# Fitting a minibinder to a TusA family sulfurtransferase

How does a small protein grip a surface that is partly oily and partly charged? Our target, a TusA family sulfurtransferase from Poseidonia, presents helices and a loop where valines, leucines and aromatic rings lie beside acidic and basic groups. Covering nonpolar surface releases water favourably, whereas burying a charge without a partner is costly.

The target sequence is: MAEKKSEVKATHRLDVLGFYCPVPVVKTRQTLHKLTNGDVLEVLADDPETLHDMPLLLNRSQHQLLGIVNENGEIRFTIEVIK

The starting binder, 72 residues long, is: QDTVRIYFEDPDGEPYEVTIPLDDDDDDYYDVEFRFANGDEDGEAFDIPMSKRSARRFINRYRNYYYEFVIQ

Computed backbone of the complex, before any changes:
């Protein structure tokens, strides 16, 4: 069950609208690498492959995928940085 | 085993040499290696798990739309 909603406010935002695989996941990984423990990254993507590839990336990390919201082809991932 | 290598420049101009080992594992993903290709710097590398579907889409897309390929 996803724990989404207004519980968590993003501290950083990554806009990868208009980019195809693997750009959204690569840029997310690079951004997470630079952030610090406790940051919350919001990633905005529209490549539907991110629905599969983003969880794959995050499952290999300590970071927590807090939620996915998919509205009208825009997909918002909320990620807690855990280091 | 078969390996695809792609020279890939992302939209921000960051160049990578990408290696996709087309392993026939039980996993439903490939461990795709991205190696920075910035001039004279030795490339730092990292792995990104990509579903086999996404990896095939990447190969086909970049062969046709964006960047050069090196296939071995």

All structures and binding effects here are computed predictions, not laboratory measurements. Each round mutates the current lead, the best binder so far.

## Round 1

The binder's Phe8, on strand 1, rests against target Pro22 and Val23, and its Pro49, on strand 4, against target Leu56, Leu57 and Arg60. How would binding shift with phenylalanine 8 to leucine and proline 49 to alanine?

It is predicted to weaken sharply, so the starting design stays. No reliable bound structure emerges. Both side chains shrink, plausibly leaving gaps, but we cannot apportion the loss.

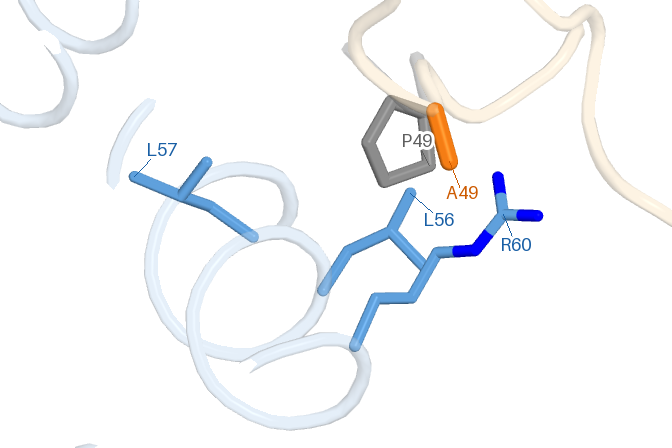
Proline 49 to alanine, with the old side chain gray, the new one orange, and target Leu56, Leu57 and Arg60 blue. The close-ups each come from a single predicted structure, whose polar contacts are dashed; the text counts only contacts that most of the models share.

## Round 2

On the binder's helix, Arg53 forms a salt bridge with target Glu49, and Arg61 leans on target Tyr20. Does arginine 53 to glutamate, with arginine 61 to asparagine, favour binding or disfavour it?

Neither, the prediction suggests, and the current lead stands. Binder Glu53 now faces a like charge, and Asn61 only grazes the tyrosine, so neither arginine seems essential.

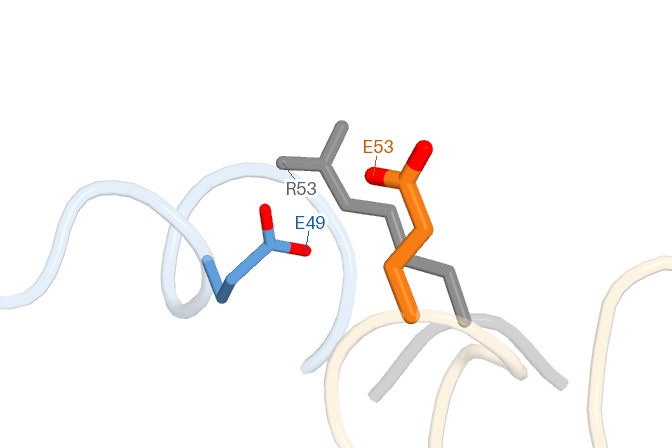
Arginine 53 to glutamate beside target Glu49.

## Round 3

Ala37, in a binder loop, makes no lasting contact with the target. What is the net effect of alanine 37 to leucine?

A predicted gain in binding, making this the current lead. The leucine makes no lasting contact either, so the contacts leave the gain unexplained.

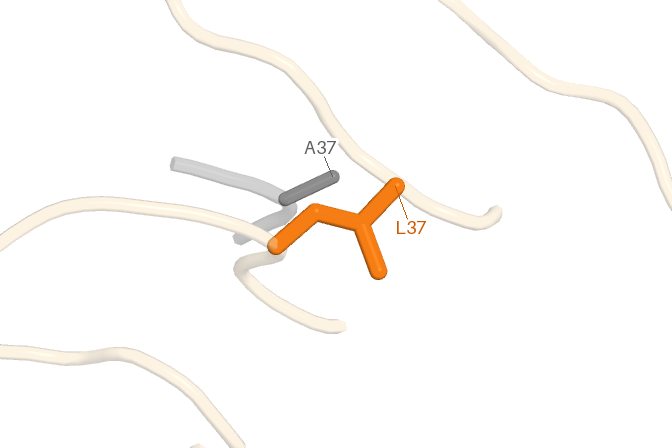
Alanine 37 to leucine, with no target residue near enough to show.

## Round 4

On binder strand 4, Ile48 meets target Val25, Val26 and Arg29, and Met50 covers target Pro22. How would binding respond to isoleucine 48 to aspartate and methionine 50 to serine?

It is expected to weaken greatly, and we drop both. The complex cannot be modelled with confidence. A charge and a small hydroxyl are probably poor replacements for hydrocarbon against valine and proline.

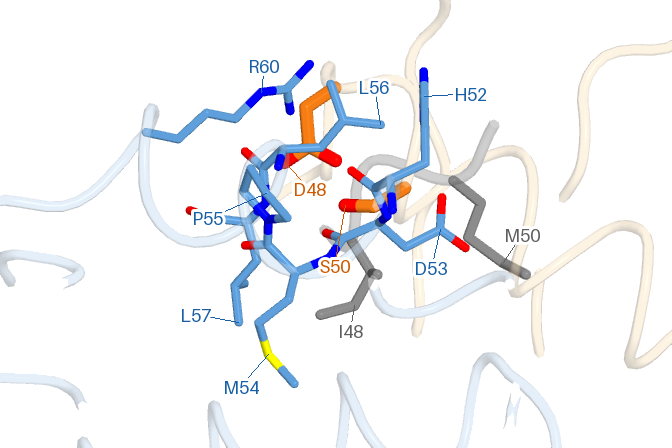
Isoleucine 48 to aspartate and methionine 50 to serine, overlaid on the earlier pose near target His52, Asp53, Leu56, Leu57 and Arg60.

## Round 5

In the current lead, Phe8 touches target Val23 and Met50 touches target Pro22. Do phenylalanine 8 to tryptophan and methionine 50 to lysine favour binding or disfavour it?

They strongly disfavour it in the prediction, and neither is kept. No dependable arrangement appears. The larger ring may crowd the interface, the lysine may bury an unpaired charge, or both.

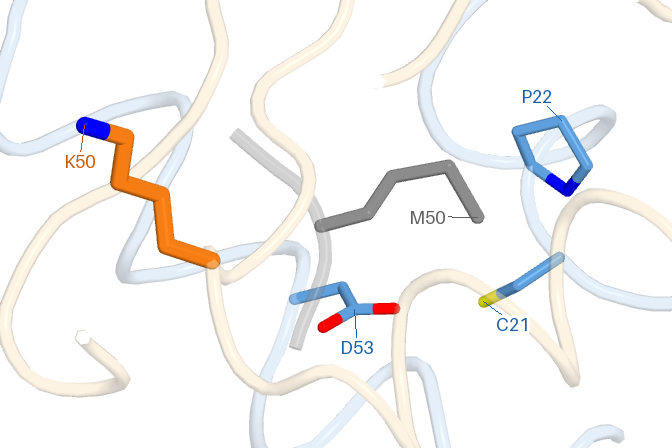
Methionine 50 to lysine, overlaid on the earlier pose near target Cys21, Pro22 and Asp53.

## Round 6

On binder strand 3, Tyr29 touches target Leu56 and hydrogen-bonds to target Arg60, while Phe34 covers target Pro22 and Val26. What is the net effect of tyrosine 29 to phenylalanine and phenylalanine 34 to leucine?

Essentially none is predicted, so the current lead holds. Phe29 keeps target Leu56 and Leu34 keeps target Val26, while binder Asp10 picks up target Val23 and Lys27. The lost hydroxyl and ring appear dispensable, or compensated.

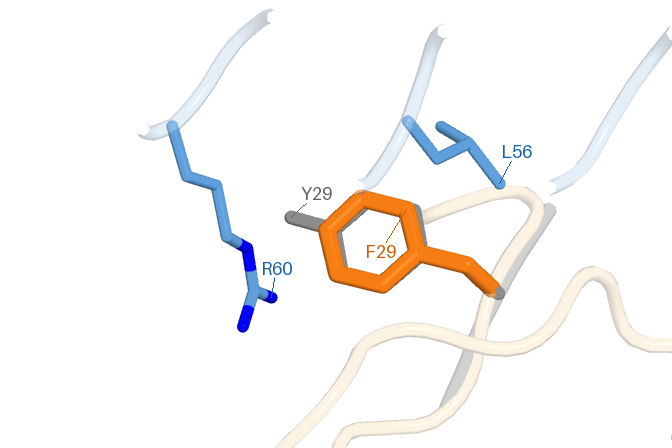
Tyrosine 29 to phenylalanine beside target Leu56 and Arg60.

## Round 7

Binder Phe46, on strand 4, lies across target Val26, Arg29 and Gln30, and Arg61 meets target Tyr20. How would binding shift with phenylalanine 46 to methionine and arginine 61 to isoleucine?

It is predicted to weaken, and the pair is discarded. Ile61 still reaches the tyrosine, but Met46 misses target Val26, and binder Arg57 loses its salt bridge to target Glu49. Since position 61 tolerates asparagine, the likelier cause is trading a broad ring for a flexible chain.

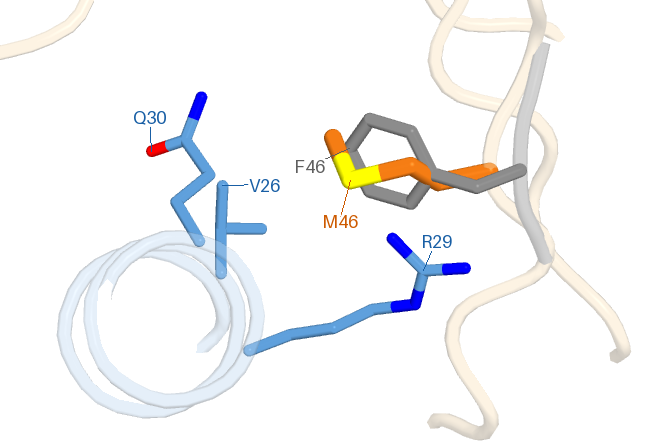
Phenylalanine 46 to methionine beside target Val26, Arg29 and Gln30.

## Round 8

Take that same ring together with binder Ser51, which touches target His52 and makes a backbone hydrogen bond to target Asp53. Do phenylalanine 46 to asparagine and serine 51 to asparagine help binding or hinder it?

They are predicted to hinder it severely, so we keep neither. No trustworthy complex results. A small polar amide probably cannot replace the ring's packing, though position 51 may contribute.

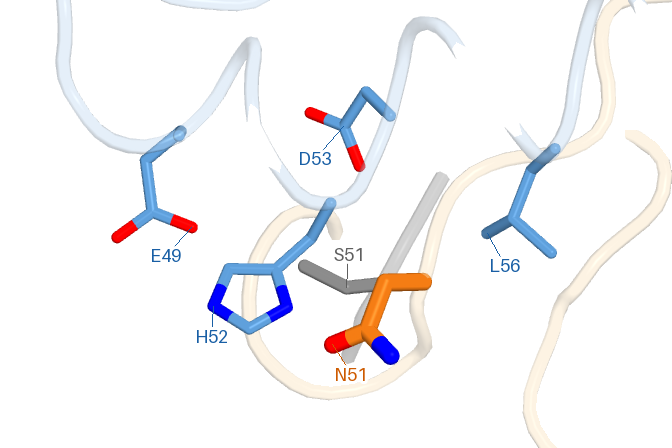
Serine 51 to asparagine among target Glu49, His52, Asp53 and Leu56.

## Round 9

Binder Glu14, on strand 2, has no steady target partner, while Phe34 covers target Pro22 and Val26. What is the net effect of glutamate 14 to isoleucine and phenylalanine 34 to valine?

A computed gain in binding, and both join the current lead. Ile14 just brushes target Lys27, Val34 retains target Val26, and binder Asp10 engages target Phe19, Val23 and Lys27. Similar Asp10 contacts bring no gain in round 6, so perhaps it also matters that isoleucine and valine, branched near the backbone, suit strands.

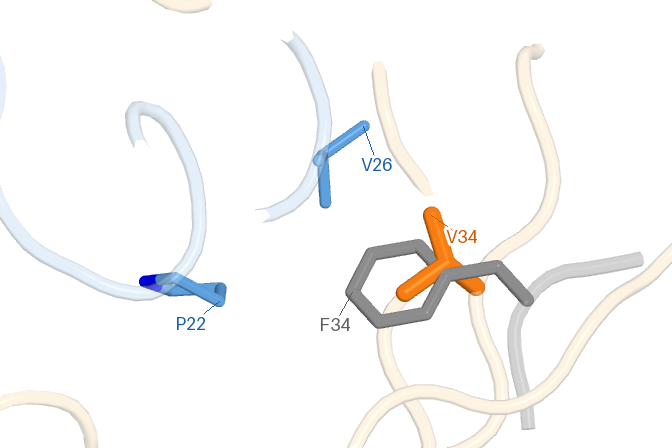
Phenylalanine 34 to valine beside target Pro22 and Val26.

## Round 10

Binder Ile14 skims target Lys27, and Pro49 nestles against target Leu56, Leu57 and Arg60. How would binding move with isoleucine 14 to leucine and proline 49 to lysine?

It is expected to fall steeply, and both are dropped. Leu14 has no lasting contact, while Lys49 packs only against target Leu56 and brings positive charge near target Arg60. Lost packing and repulsion are the likely causes, and new salt bridges elsewhere do not make up the loss.

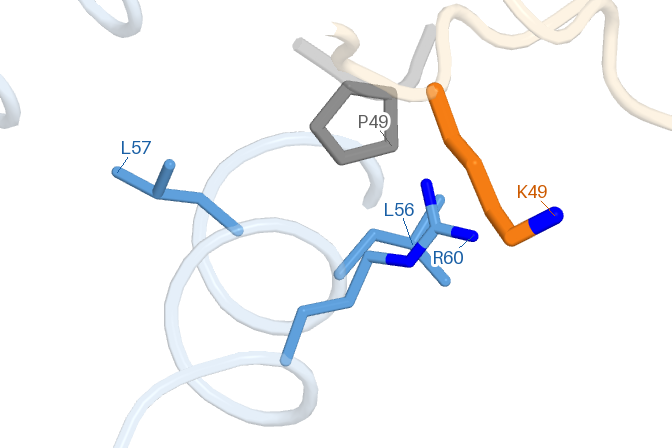
Proline 49 to lysine beside target Leu56, Leu57 and Arg60.

## Round 11

The binder's loop residues Glu41 and Ala45 have no steady hold on the target. Do glutamate 41 to aspartate and alanine 45 to proline favour binding or disfavour it?

They favour it in the model, and both enter the current lead. Asp41 hydrogen-bonds to target Gln30. Pro45 finds no partner but may stiffen the loop, so either mutation could be responsible.

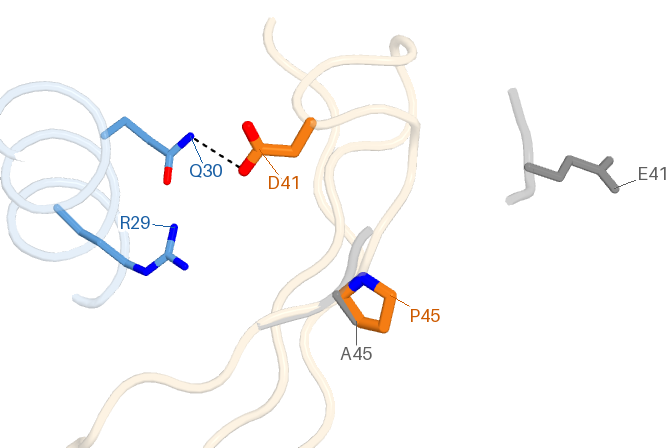
Glutamate 41 to aspartate and alanine 45 to proline near target Arg29 and Gln30, with the old binder overlaid on the new pose.

## Round 12

Binder Pro11, in a loop, touches target Phe19, and Phe58, on the binder's helix, touches target Pro22. What is the net effect of proline 11 to lysine and phenylalanine 58 to alanine?

Predicted binding stays about level, so the current lead remains. Lys11 contacts target Gly18 and Phe19 and hydrogen-bonds to the backbone of target Leu17, while Ala58 meets target Cys21. Possibly offsetting this, binder Asp12 loses its salt bridge to target Lys27, and Asp41 its hydrogen bond.

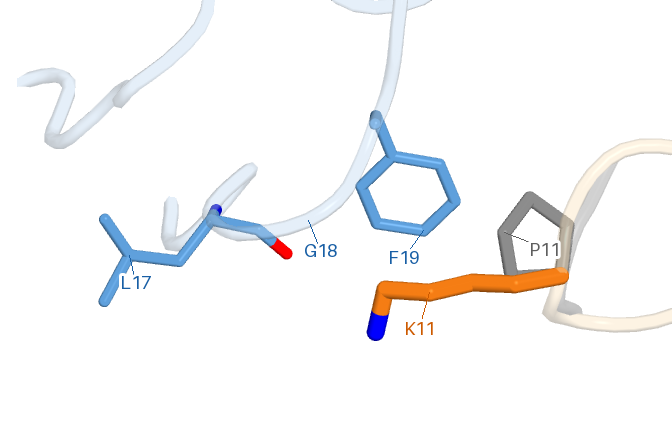
Proline 11 to lysine beside target Leu17, Gly18 and Phe19.

## Round 13

Binder Pro11 rests on target Phe19, and Phe36, on strand 3, spans target Val26 and Gln30. How would binding shift with proline 11 to lysine and phenylalanine 36 to isoleucine?

Hardly at all, by the prediction, and neither is adopted. Lys11 meets target Gly18 and Phe19, Ile36 keeps only target Gln30, and the same aspartate links disappear. A ring seems optional at position 36.

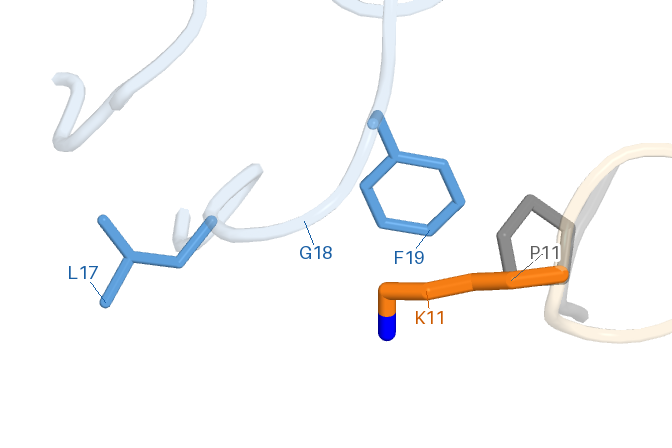
Proline 11 to lysine against target Leu17, Gly18 and Phe19.

## Round 14

Binder Phe8 sits on target Val23, and Arg53 pairs with target Glu49. Do phenylalanine 8 to histidine and arginine 53 to methionine help binding or hinder it?

They are predicted to hinder it, and we discard them. Both still touch their partners, but the salt bridge goes, and binder Tyr16 and Val34 lose target Val23 and Val26 respectively. Because position 53 tolerates charge reversal in round 2, suspicion falls on the more polar histidine facing a valine.

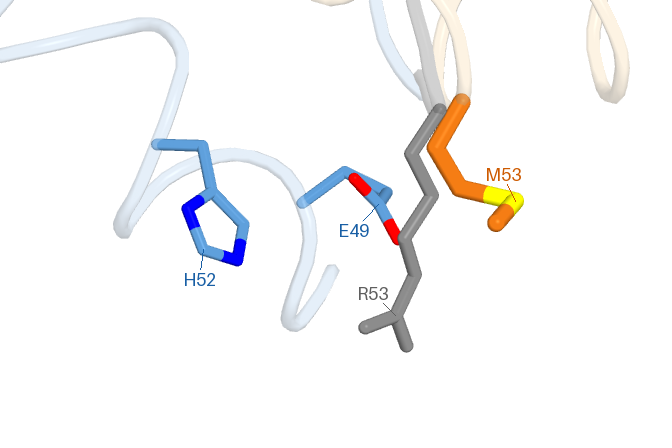
Arginine 53 to methionine beside target Glu49 and His52.

## Round 15

Binder Asp25, in a loop, lacks a steady target contact, while helical Arg57 forms a salt bridge with target Glu49. What is the net effect of aspartate 25 to glutamate and arginine 57 to asparagine?

No appreciable change is computed, and the current lead stands. Glu25 remains unengaged, while Asn57 hydrogen-bonds to target Glu49, perhaps an adequate substitute for the charge pair.

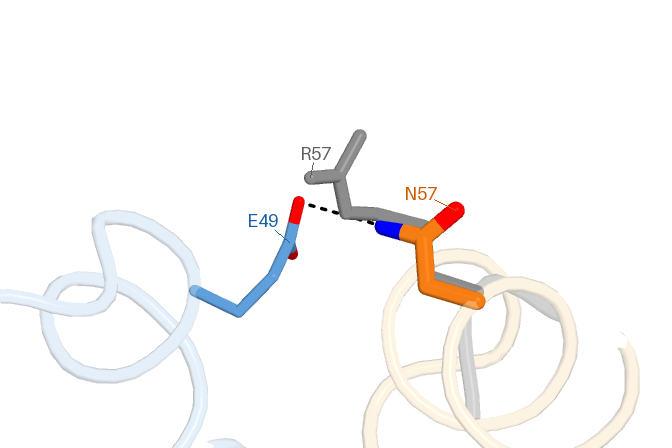
Arginine 57 to asparagine beside target Glu49.

## Round 16

Binder Tyr29 touches target Leu56, and Ser51 holds target Asp53 through backbone and side-chain hydrogen bonds. How would binding respond to tyrosine 29 to glutamine and serine 51 to glutamine?

It is expected to stay much the same, so neither is kept. Gln29 still meets the leucine, and Gln51 touches target His52 and retains the backbone bond, suggesting the serine hydroxyl is replaceable.

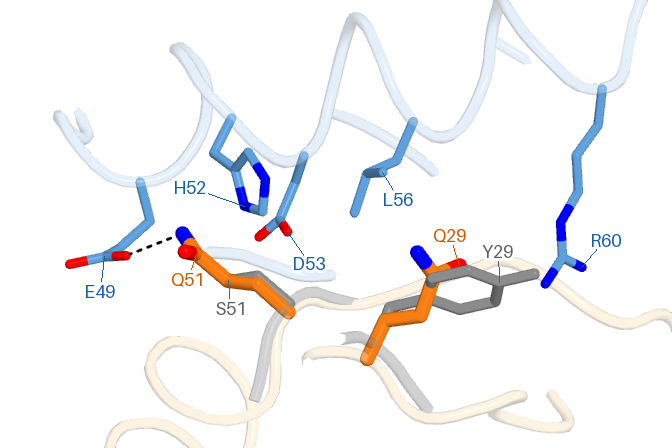
Serine 51 to glutamine and tyrosine 29 to glutamine among target Glu49, His52, Asp53, Leu56 and Arg60.

## Round 17

Binder Pro11 still lies against target Phe19. Does proline 11 to lysine, by itself, favour binding or disfavour it?

Neither, the model suggests, and the proline stays. Lys11 adds contact with target Gly18 while binder Asp12 loses its salt bridge to target Lys27, apparently an even exchange. This implies that the companion mutations in rounds 12 and 13 are roughly neutral too.

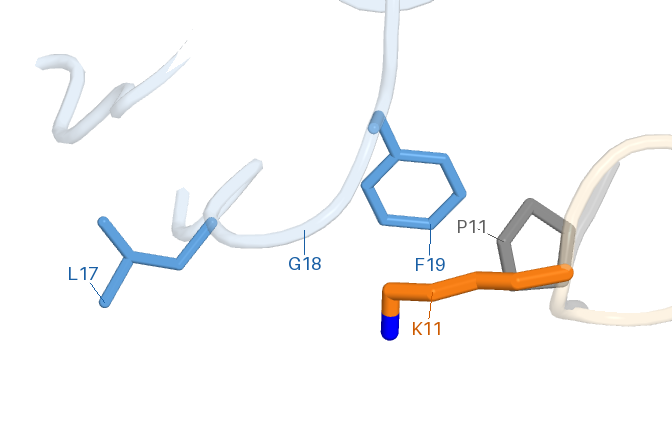
Proline 11 to lysine near target Leu17, Gly18 and Phe19.

## What does this target want?

The best design comes from round 11 and is predicted to bind far better than the start. It carries glutamate 14 to isoleucine, phenylalanine 34 to valine, alanine 37 to leucine, glutamate 41 to aspartate and alanine 45 to proline.

Its sequence is: QDTVRIYFEDPDGIPYEVTIPLDDDDDDYYDVEVRFLNGDDDGEPFDIPMSKRSARRFINRYRNYYYEFVIQ

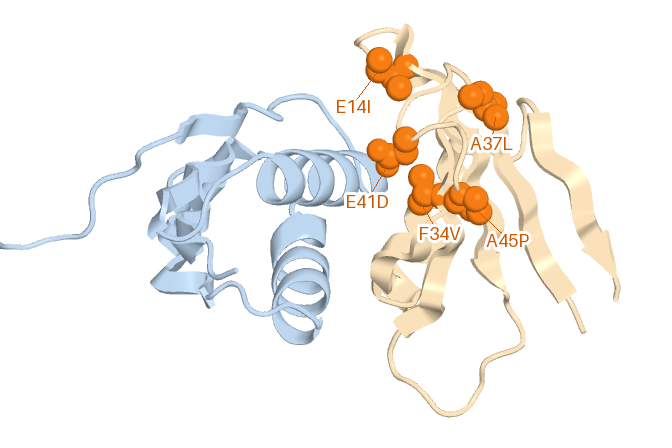
The final complex, with the target pale blue, the binder pale orange and the mutated side chains as orange spheres.

The predictions favour a nonpolar centre built largely on binder strand 4: Phe46 against target Val26 and Arg29, Ile48 against target Val25, Pro49 against target Leu56 and Leu57, and Met50 against target Pro22, joined by Phe8 on target Val23. Every predicted loss alters at least one of these positions, although paired mutations leave their individual roles an inference.

Around this centre, polar binder residues meet the target's Lys27, Glu49, Asp53 and Arg60, with latitude at binder positions 51, 53 and 57. The predicted gains come from outside the centre, with branched strand residues at 14 and 34, leucine at 37, and aspartate and proline at 41 and 45.

The predictions therefore favour keeping phenylalanine at 8 and 46 and well-fitting nonpolar side chains at 48 to 50. They argue against resizing these residues or making them polar or charged, including placing a positive charge beside the target's Arg60.